The starting design was an 89-residue helical minibinder directed at a PqqD family protein from Actinomycetes.

Target sequence, possibly one domain of the protein: MAVRPHSWIQAAVSADGRMELSGAGVQFHCGPVGTAMWIALCQRDWQLDAAAVLLAGYWHIDLANTRADLEIWVTELWDAGLLAYHE

Starting design: NNSDYAEKNGGLGKGMAKNPVKELVDMLKFLVKTKEGSDKLVDLFSQSPEPAKKAIPVLEKIVKSLKGDPELQQLFKDLIDSIKEKVSQ

Folding the sequences together gives this model.
């Protein structure tokens, strides 16, 4: 069982690094850090551990803290109605 | 909905410290250098024609900024071409 965006979510990234996620009457906005986490999750097929390794390795920061940030981010997206379970 | 938690409080905020836009662009430069990275970026930006229309101008600005690095510039040009091709199918 994996958590992923609904297939109808569209992600629009602006030149200033901000991102809007939208679909089915839902809109969600975030800054560049949220954009980076979204990209990293997409890069690693929404596998949180692998996305954390990507981000922590790239920026040479603590993996456990990065993993925790991703968990908080995913929870925020879930609470906004952007994510679904995928078998 | 809006989230600024990660911008202010997370460890990633420290990694993107002084110039988050530059750090995002640098992340894209890193990702485009591998086939897996570039294929996943094509998938991200080509979900439908509307997101692609918004993303392509951003990517073209990156291409213009890379005149001093022709290999990397070509990788972004190839990325843009792949996005355009996929959304036209």
């Amino acid at each position: 069982m994996a958590v992923r965006p609904h297939s109808w979510i569209q992600a629009a990234v602006s030149a200033d690094g901000r991102m809007e996620l939208s679909g089915a009457g839902v809109q969600f906005h975030c800054g560049p850090v949220g954009t980076a986490m979204w990209i990293a999750l997409c890069q690693r097929d929404w596998q949180l551990d692998a996305a954390a390794v990507l981000l922590a390795g790239y920026w040479h920061i603590d993996l456990a803290n990065t993993r925790a940030d991703l968990e908080i981010w995913v929870t925020e997206l879930w609470d906004a109605g952007l994510l679904a379970y995928h078998e | 909905n809006n989230s600024d938690y990660a911008e202010k409080n997370g460890g990633l905020g420290k990694g993107m410290a002084k110039n988050p836009v530059k750090e995002l662009v640098d992340m894209l430069k890193f990702l485009v250098k591998t086939k897996e990275g570039s294929d996943k970026l094509v998938d991200l930006f080509s979900q439908s024609p509307e997101p692609a229309k918004k993303a392509i101008p951003v990517l073209e600005k990156i291409v213009k900024s890379l005149k001093g690095d022709p290999e990397l510039q070509q990788l972004f040009k190839d990325l843009i071409d792949s996005i355009k091709e996929k959304v036209s199918q």

All structures and outcomes here were computed, and none was measured experimentally.

The binder's helix 3 lay across a largely hydrophobic surface, with Leu24 against target Pro32, Thr35 and Ala36, and Met27 reaching target Ile39, Leu55 and Trp59. From helix 2, binder Leu12 and Met16 met target Val33 and Trp59. The binder's N-terminus ran beside target Phe28 and His29, while helices 4 and 5 covered target Gln43 and the stretch from Gln10 to Ala15. Each variant was made from the best design so far and ranked against it.

## L24Y+K61L

With L24Y+K61L, predicted binding was far weaker, and the starting design was kept. Binder Leu24 had nestled among target Gly17, Pro32, Thr35 and Ala36, whereas Lys61 in helix 5 only grazed target Ala15. The variant could not be placed reliably on the target. Tyrosine may be too large for the leucine's site, but neither mutation was tested alone.

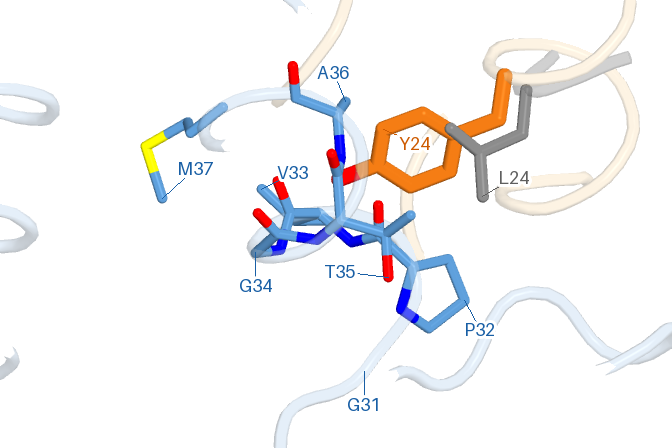
L24Y laid onto the earlier design's pose, with the old side chain gray, the new one orange and target residues, including Pro32, Thr35 and Ala36, blue. These views use one predicted model apiece and draw its polar contacts as dashes; a bond that most other predictions lack is treated as absent in the text.

## L41A

L41A ranked far worse and was discarded. Leu41, in binder helix 4, had made only marginal contact with target Ile39 and Gln43, yet the alanine variant had no dependable bound arrangement. So little contact does not explain the loss; the leucine may support the binder's own fold.

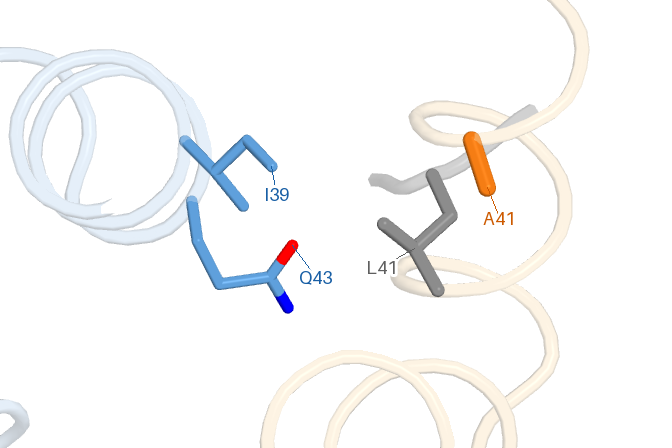
L41A with target Ile39 and Gln43.

## V21L

V21L left computed binding about the same and was not kept. Valine and leucine at this position in binder helix 3 both rested against target Asp16, so the longer side chain found no new partner.

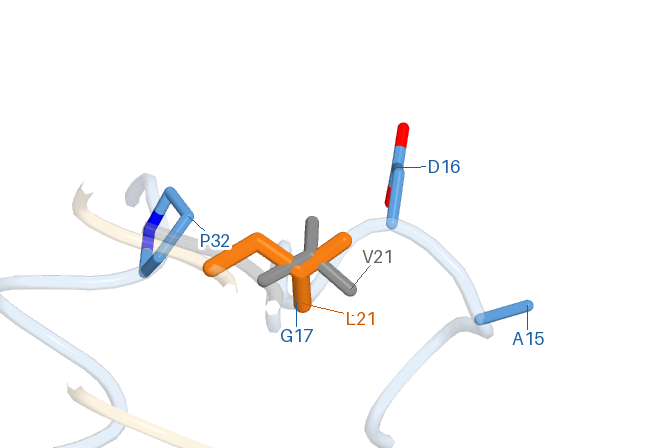
V21L with target Ala15, Asp16, Gly17 and Pro32.

## M27F

M27F made predicted binding far stronger and gave the new best design so far. In binder helix 3, methionine had contacted target Ala36, Ile39, Ala40, Leu55 and Trp59. Phenylalanine lay against target Ile39, Leu54, Tyr58 and Trp59, and its backbone hydrogen-bonded to Tyr58. A rigid ring probably suits this aromatic-lined patch better than a flexible chain. Elsewhere, binder Ala6 gained contact with target Met37, while binder Leu12 lost both that contact and its backbone hydrogen bond to target Asp69.

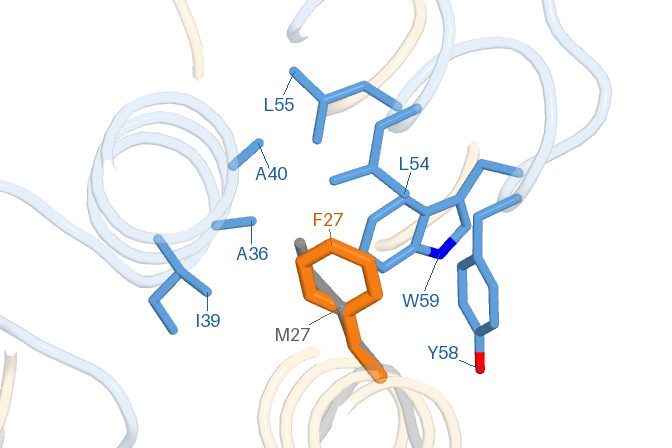
M27F among target residues including Ile39, Leu54, Tyr58 and Trp59.

## P51V+V58L

Computed binding went up with P51V+V58L, and both mutations were carried forward. These positions in binder helix 5 kept their partners: target Gln10 and Ala11 for residue 51, and target Ala15 for residue 58. Binder Leu12 regained target Met37, while binder Phe27 lost target Ile39 and binder Leu44 lost target Cys42. The contacts offer no clear explanation. The new side chains may fit the same surface more closely, but neither can be credited separately.

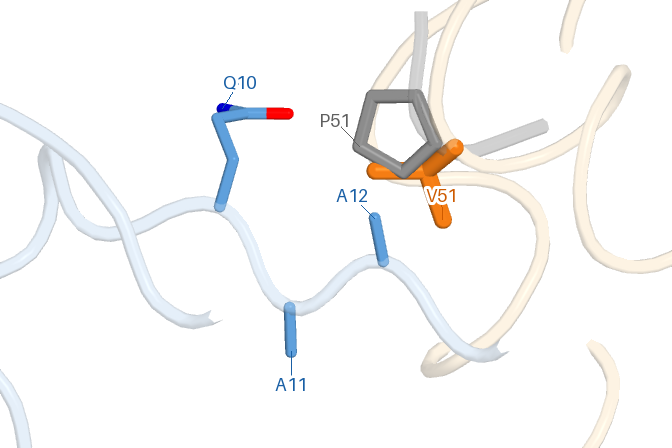
P51V with target Gln10, Ala11 and Ala12.

## E23W+F27W

E23W+F27W was predicted to impair binding and was dropped. In binder helix 3, Trp23 still touched target Trp59 but lacked the hydrogen bond that Glu23 had made to it. Binder Trp27 extended to target Ala36 and Ala40, but lost the backbone hydrogen bond to target Tyr58. Binder Leu12 and Met16 also lost target Val33 and Ala36, respectively. The added bulk may have nudged helix 2 away, though either mutation could be responsible.

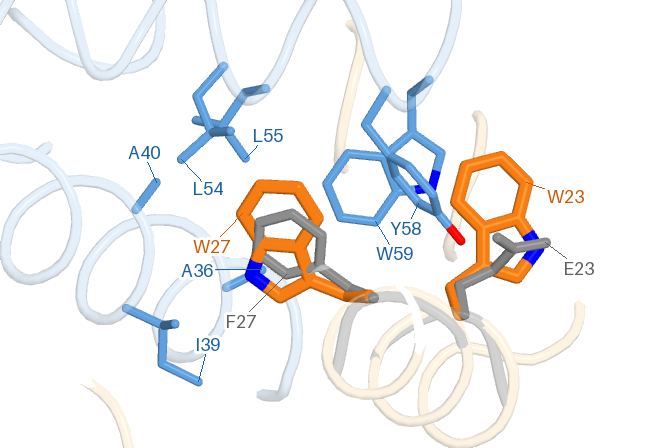
E23W+F27W with target residues including Ala36, Ala40, Tyr58 and Trp59.

## E36D

The ranking hardly moved with E36D, which was not adopted. This residue in binder helix 4 only brushed target Gln43 before and after, consistent with a peripheral site where the length of an acidic side chain matters little.

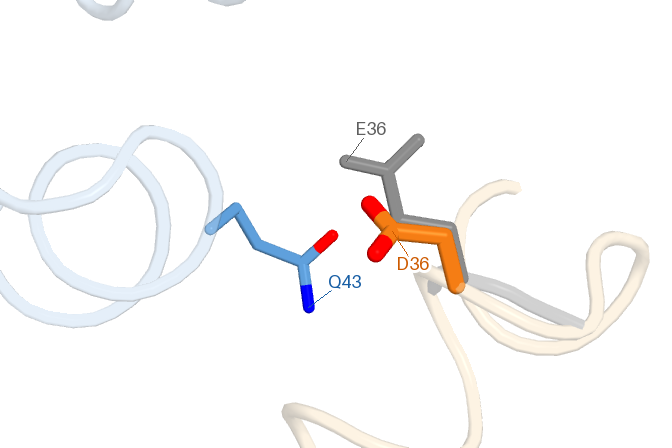
E36D with target Gln43.

## N2S

Predicted binding was essentially unchanged by N2S, so Asn2 stayed. In the binder's N-terminal loop, serine sat more fully against target His29 than asparagine had, without evident benefit.

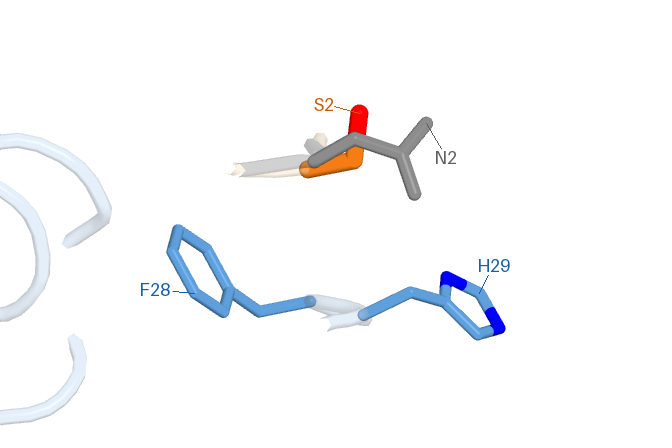
N2S with target Phe28 and His29.

## E7G

E7G ranked about level with the best design so far and was not kept. Glu7, in binder helix 1, had hydrogen-bonded to the backbone of target Gly31, Val33 and Gly34, at the start of a helix, where a carboxylate is often favorable. Glycine made no lasting contact. However, binder Tyr5 gained contact with target Met37 and Asp69, including a hydrogen bond to the latter, so a rearrangement may have offset the loss.

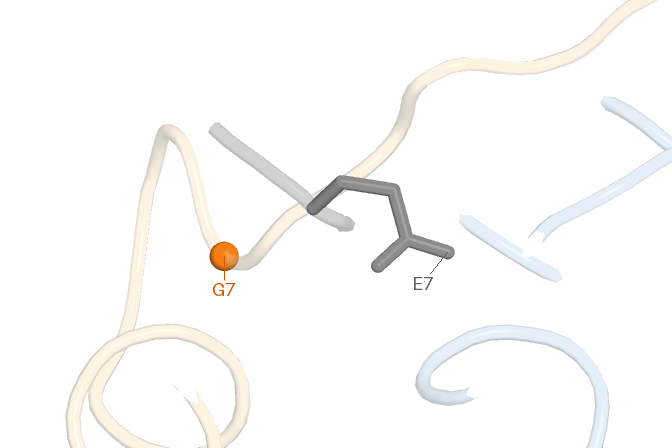
E7G with the old binder laid onto the new pose and no target residue near enough to draw.

## G10K

G10K had no appreciable effect on computed binding and was left out. Like glycine, lysine in this binder loop only skimmed target Asp69, forming no salt bridge despite the opposite charges. A backbone hydrogen bond between binder Asn1 and target Gln27 disappeared.

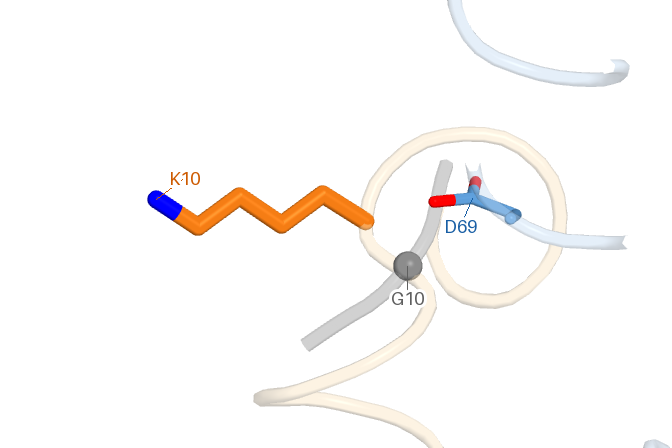
G10K with target Asp69.

## V21Q

With V21Q, predicted binding held steady, and Val21 was retained. Glutamine kept the contact with target Asp16 and added a hydrogen bond to its backbone. Binder Leu12 regained its backbone bond to target Asp69, while binder Asn1 lost its bond to target Gln27. Position 21 thus accepted valine, leucine or glutamine without a clear preference.

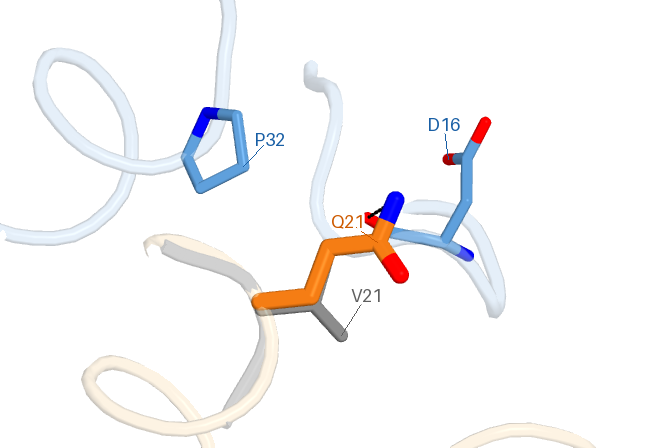
V21Q with target Asp16 and Pro32.

## G15A

The modelled interface improved with G15A, which joined the best design so far. Glycine in binder helix 2 had scarcely reached target Trp59, whereas alanine rested against it. The methyl group plausibly filled a small gap beside the ring, and alanine also favors a helix more than glycine does. Binder Glu7 gained contact with target Gly34 but lost its hydrogen bond to target Val33, and binder Asn1 lost its bond to target Gln27.

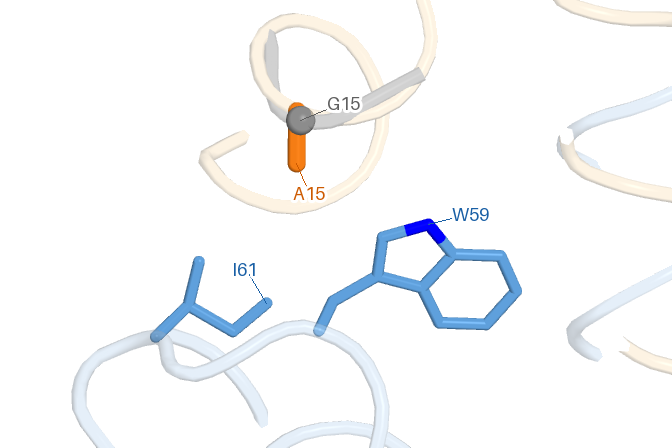
G15A with target Trp59 and Ile61.

## F27W+L31Y

Computed binding went down with F27W+L31Y, and neither mutation was kept. Binder Trp27 added target Ala36 and Ile39 to the phenylalanine's partners. A turn along helix 3, Tyr31 exchanged the leucine's contact with target Leu54 for Ile39 and hydrogen-bonded to target Gln43. Despite some new contacts elsewhere, binder Met16 lost target Ala36, binder Gly37 its hydrogen bond to target Gln43, and binder Lys40 its salt bridge to target Asp45. Both Trp27 variants ranked worse and separated Met16 from target Ala36, suggesting that tryptophan is oversized here, although it was never tested alone.

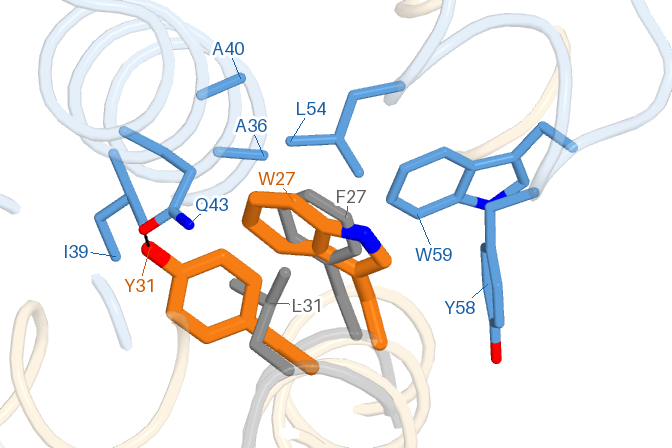
F27W+L31Y with target residues including Ile39, Gln43, Leu54 and Trp59.

## D26M

D26M made little difference to the ranking and was set aside. This residue in binder helix 3 hydrogen-bonded to target Tyr58 through its backbone, which methionine offered just as aspartate had.

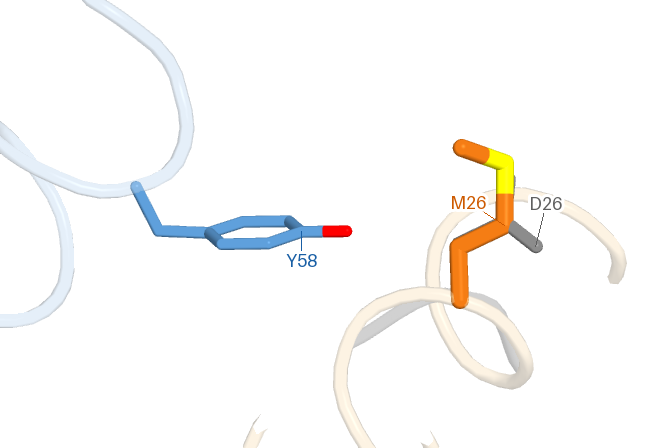
D26M with target Tyr58.

## L12V

Predicted binding stayed about the same with L12V, which was not carried forward. Leu12, in binder helix 2, had touched target Val33, Met37, Leu55, Trp59 and Ile61, of which valine kept only Leu55 and Trp59. Binder Glu23 also sat less closely against target Trp59. The leucine's longer reach was apparently dispensable.

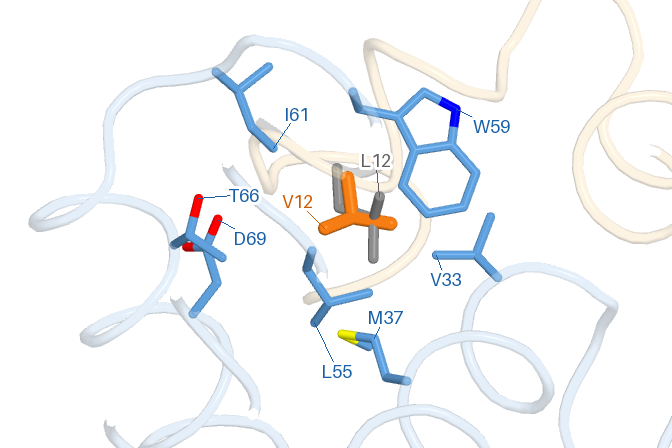
L12V with target residues including Val33, Met37, Leu55 and Trp59.

## D4N

D4N was roughly neutral for computed binding, and Asp4 remained. Aspartate in the binder's N-terminal loop had lightly touched target Glu76, while asparagine leaned on target Trp73. Removing a negative charge near an acidic residue brought no evident advantage.

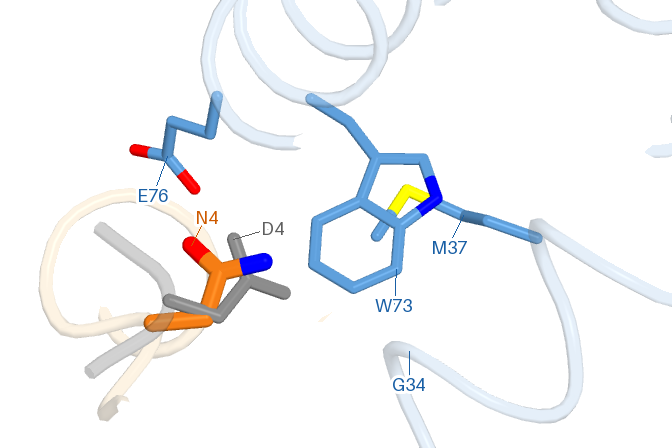
D4N with target Gly34, Met37, Trp73 and Glu76.

## L44W+A55Y

The modelled interface deteriorated sharply with L44W+A55Y, and the pair was rejected. Leu44, in binder helix 4, had touched target Ile39; tryptophan also reached target Ala11, Val13, Trp38 and Cys42. In helix 5, Ala55 had shared a backbone-to-backbone hydrogen bond with target Val13, whereas tyrosine bonded to the backbone of target Ala11 and Val13. Binder Phe45 lost contact with target Val13, and binder Gln47 lost its hydrogen bond to target Ala11. One or both large rings may have disturbed the fit along this target strand.

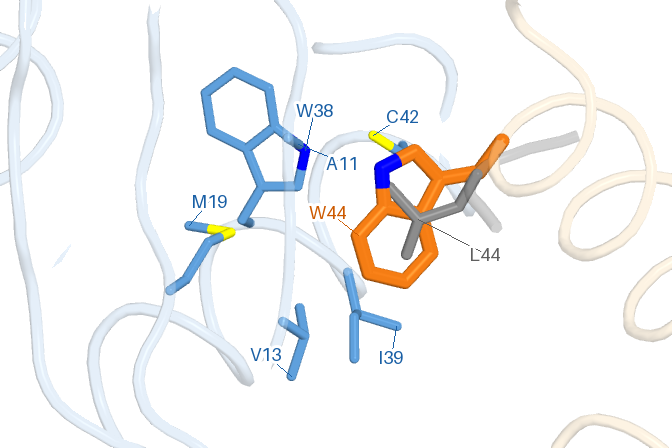
L44W with target residues including Val13, Trp38, Ile39 and Cys42.

## N2D+E7Q

N2D+E7Q ranked about the same and was not adopted. Binder Asn2 had only grazed target Phe28 and His29, while binder Glu7 had hydrogen-bonded to the backbone of target Gly31 and Gly34. Neither replacement maintained contact with the target. As with E7G, the glutamate's bonds appeared expendable.

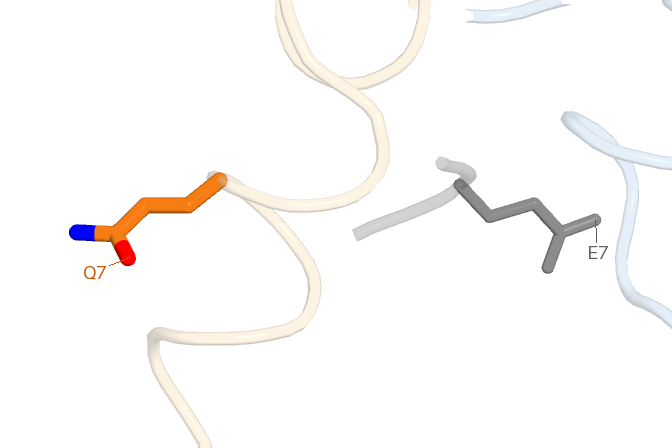
E7Q with the old binder laid onto the new pose and no target residue within drawing range.

## The best design and what the predictions favor

The best design overall carried M27F+P51V+V58L+G15A and ranked far better than the start, with a confidently predicted interface.

Final sequence: NNSDYAEKNGGLGKAMAKNPVKELVDFLKFLVKTKEGSDKLVDLFSQSPEVAKKAIPLLEKIVKSLKGDPELQQLFKDLIDSIKEKVSQ

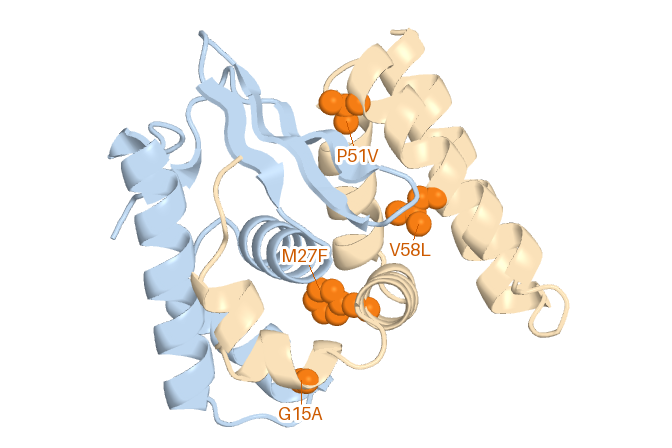
The whole final complex, with the target pale blue, the binder pale orange and side chains that differ from the start as orange spheres.

The predictions favor a close hydrophobic fit around target Leu54, Leu55, Tyr58 and Trp59. The clearest preferences, each shown by a single mutation, are phenylalanine at binder position 27 and alanine over glycine at 15. Around them, the best design has an aliphatic residue at 12, where leucine or valine serves, hydrophobic Met16, Phe30 and Leu31, and Glu23 hydrogen-bonded to target Trp59. Along target Gln10 to Ala15, binder Val51 and Leu58 are favored as a pair.

The predictions also favor keeping binder Leu41 and, less certainly because they changed only in pairs, leucines at 24 and 44 and a small residue at 55. Oversized rings are best avoided at these close-fitting sites: every variant that introduced tryptophan or tyrosine ranked worse, even when the new side chain touched more of the target. Binder positions 2, 4, 7, 10, 21, 26 and 36 tolerated the substitutions tried, with no predicted gain.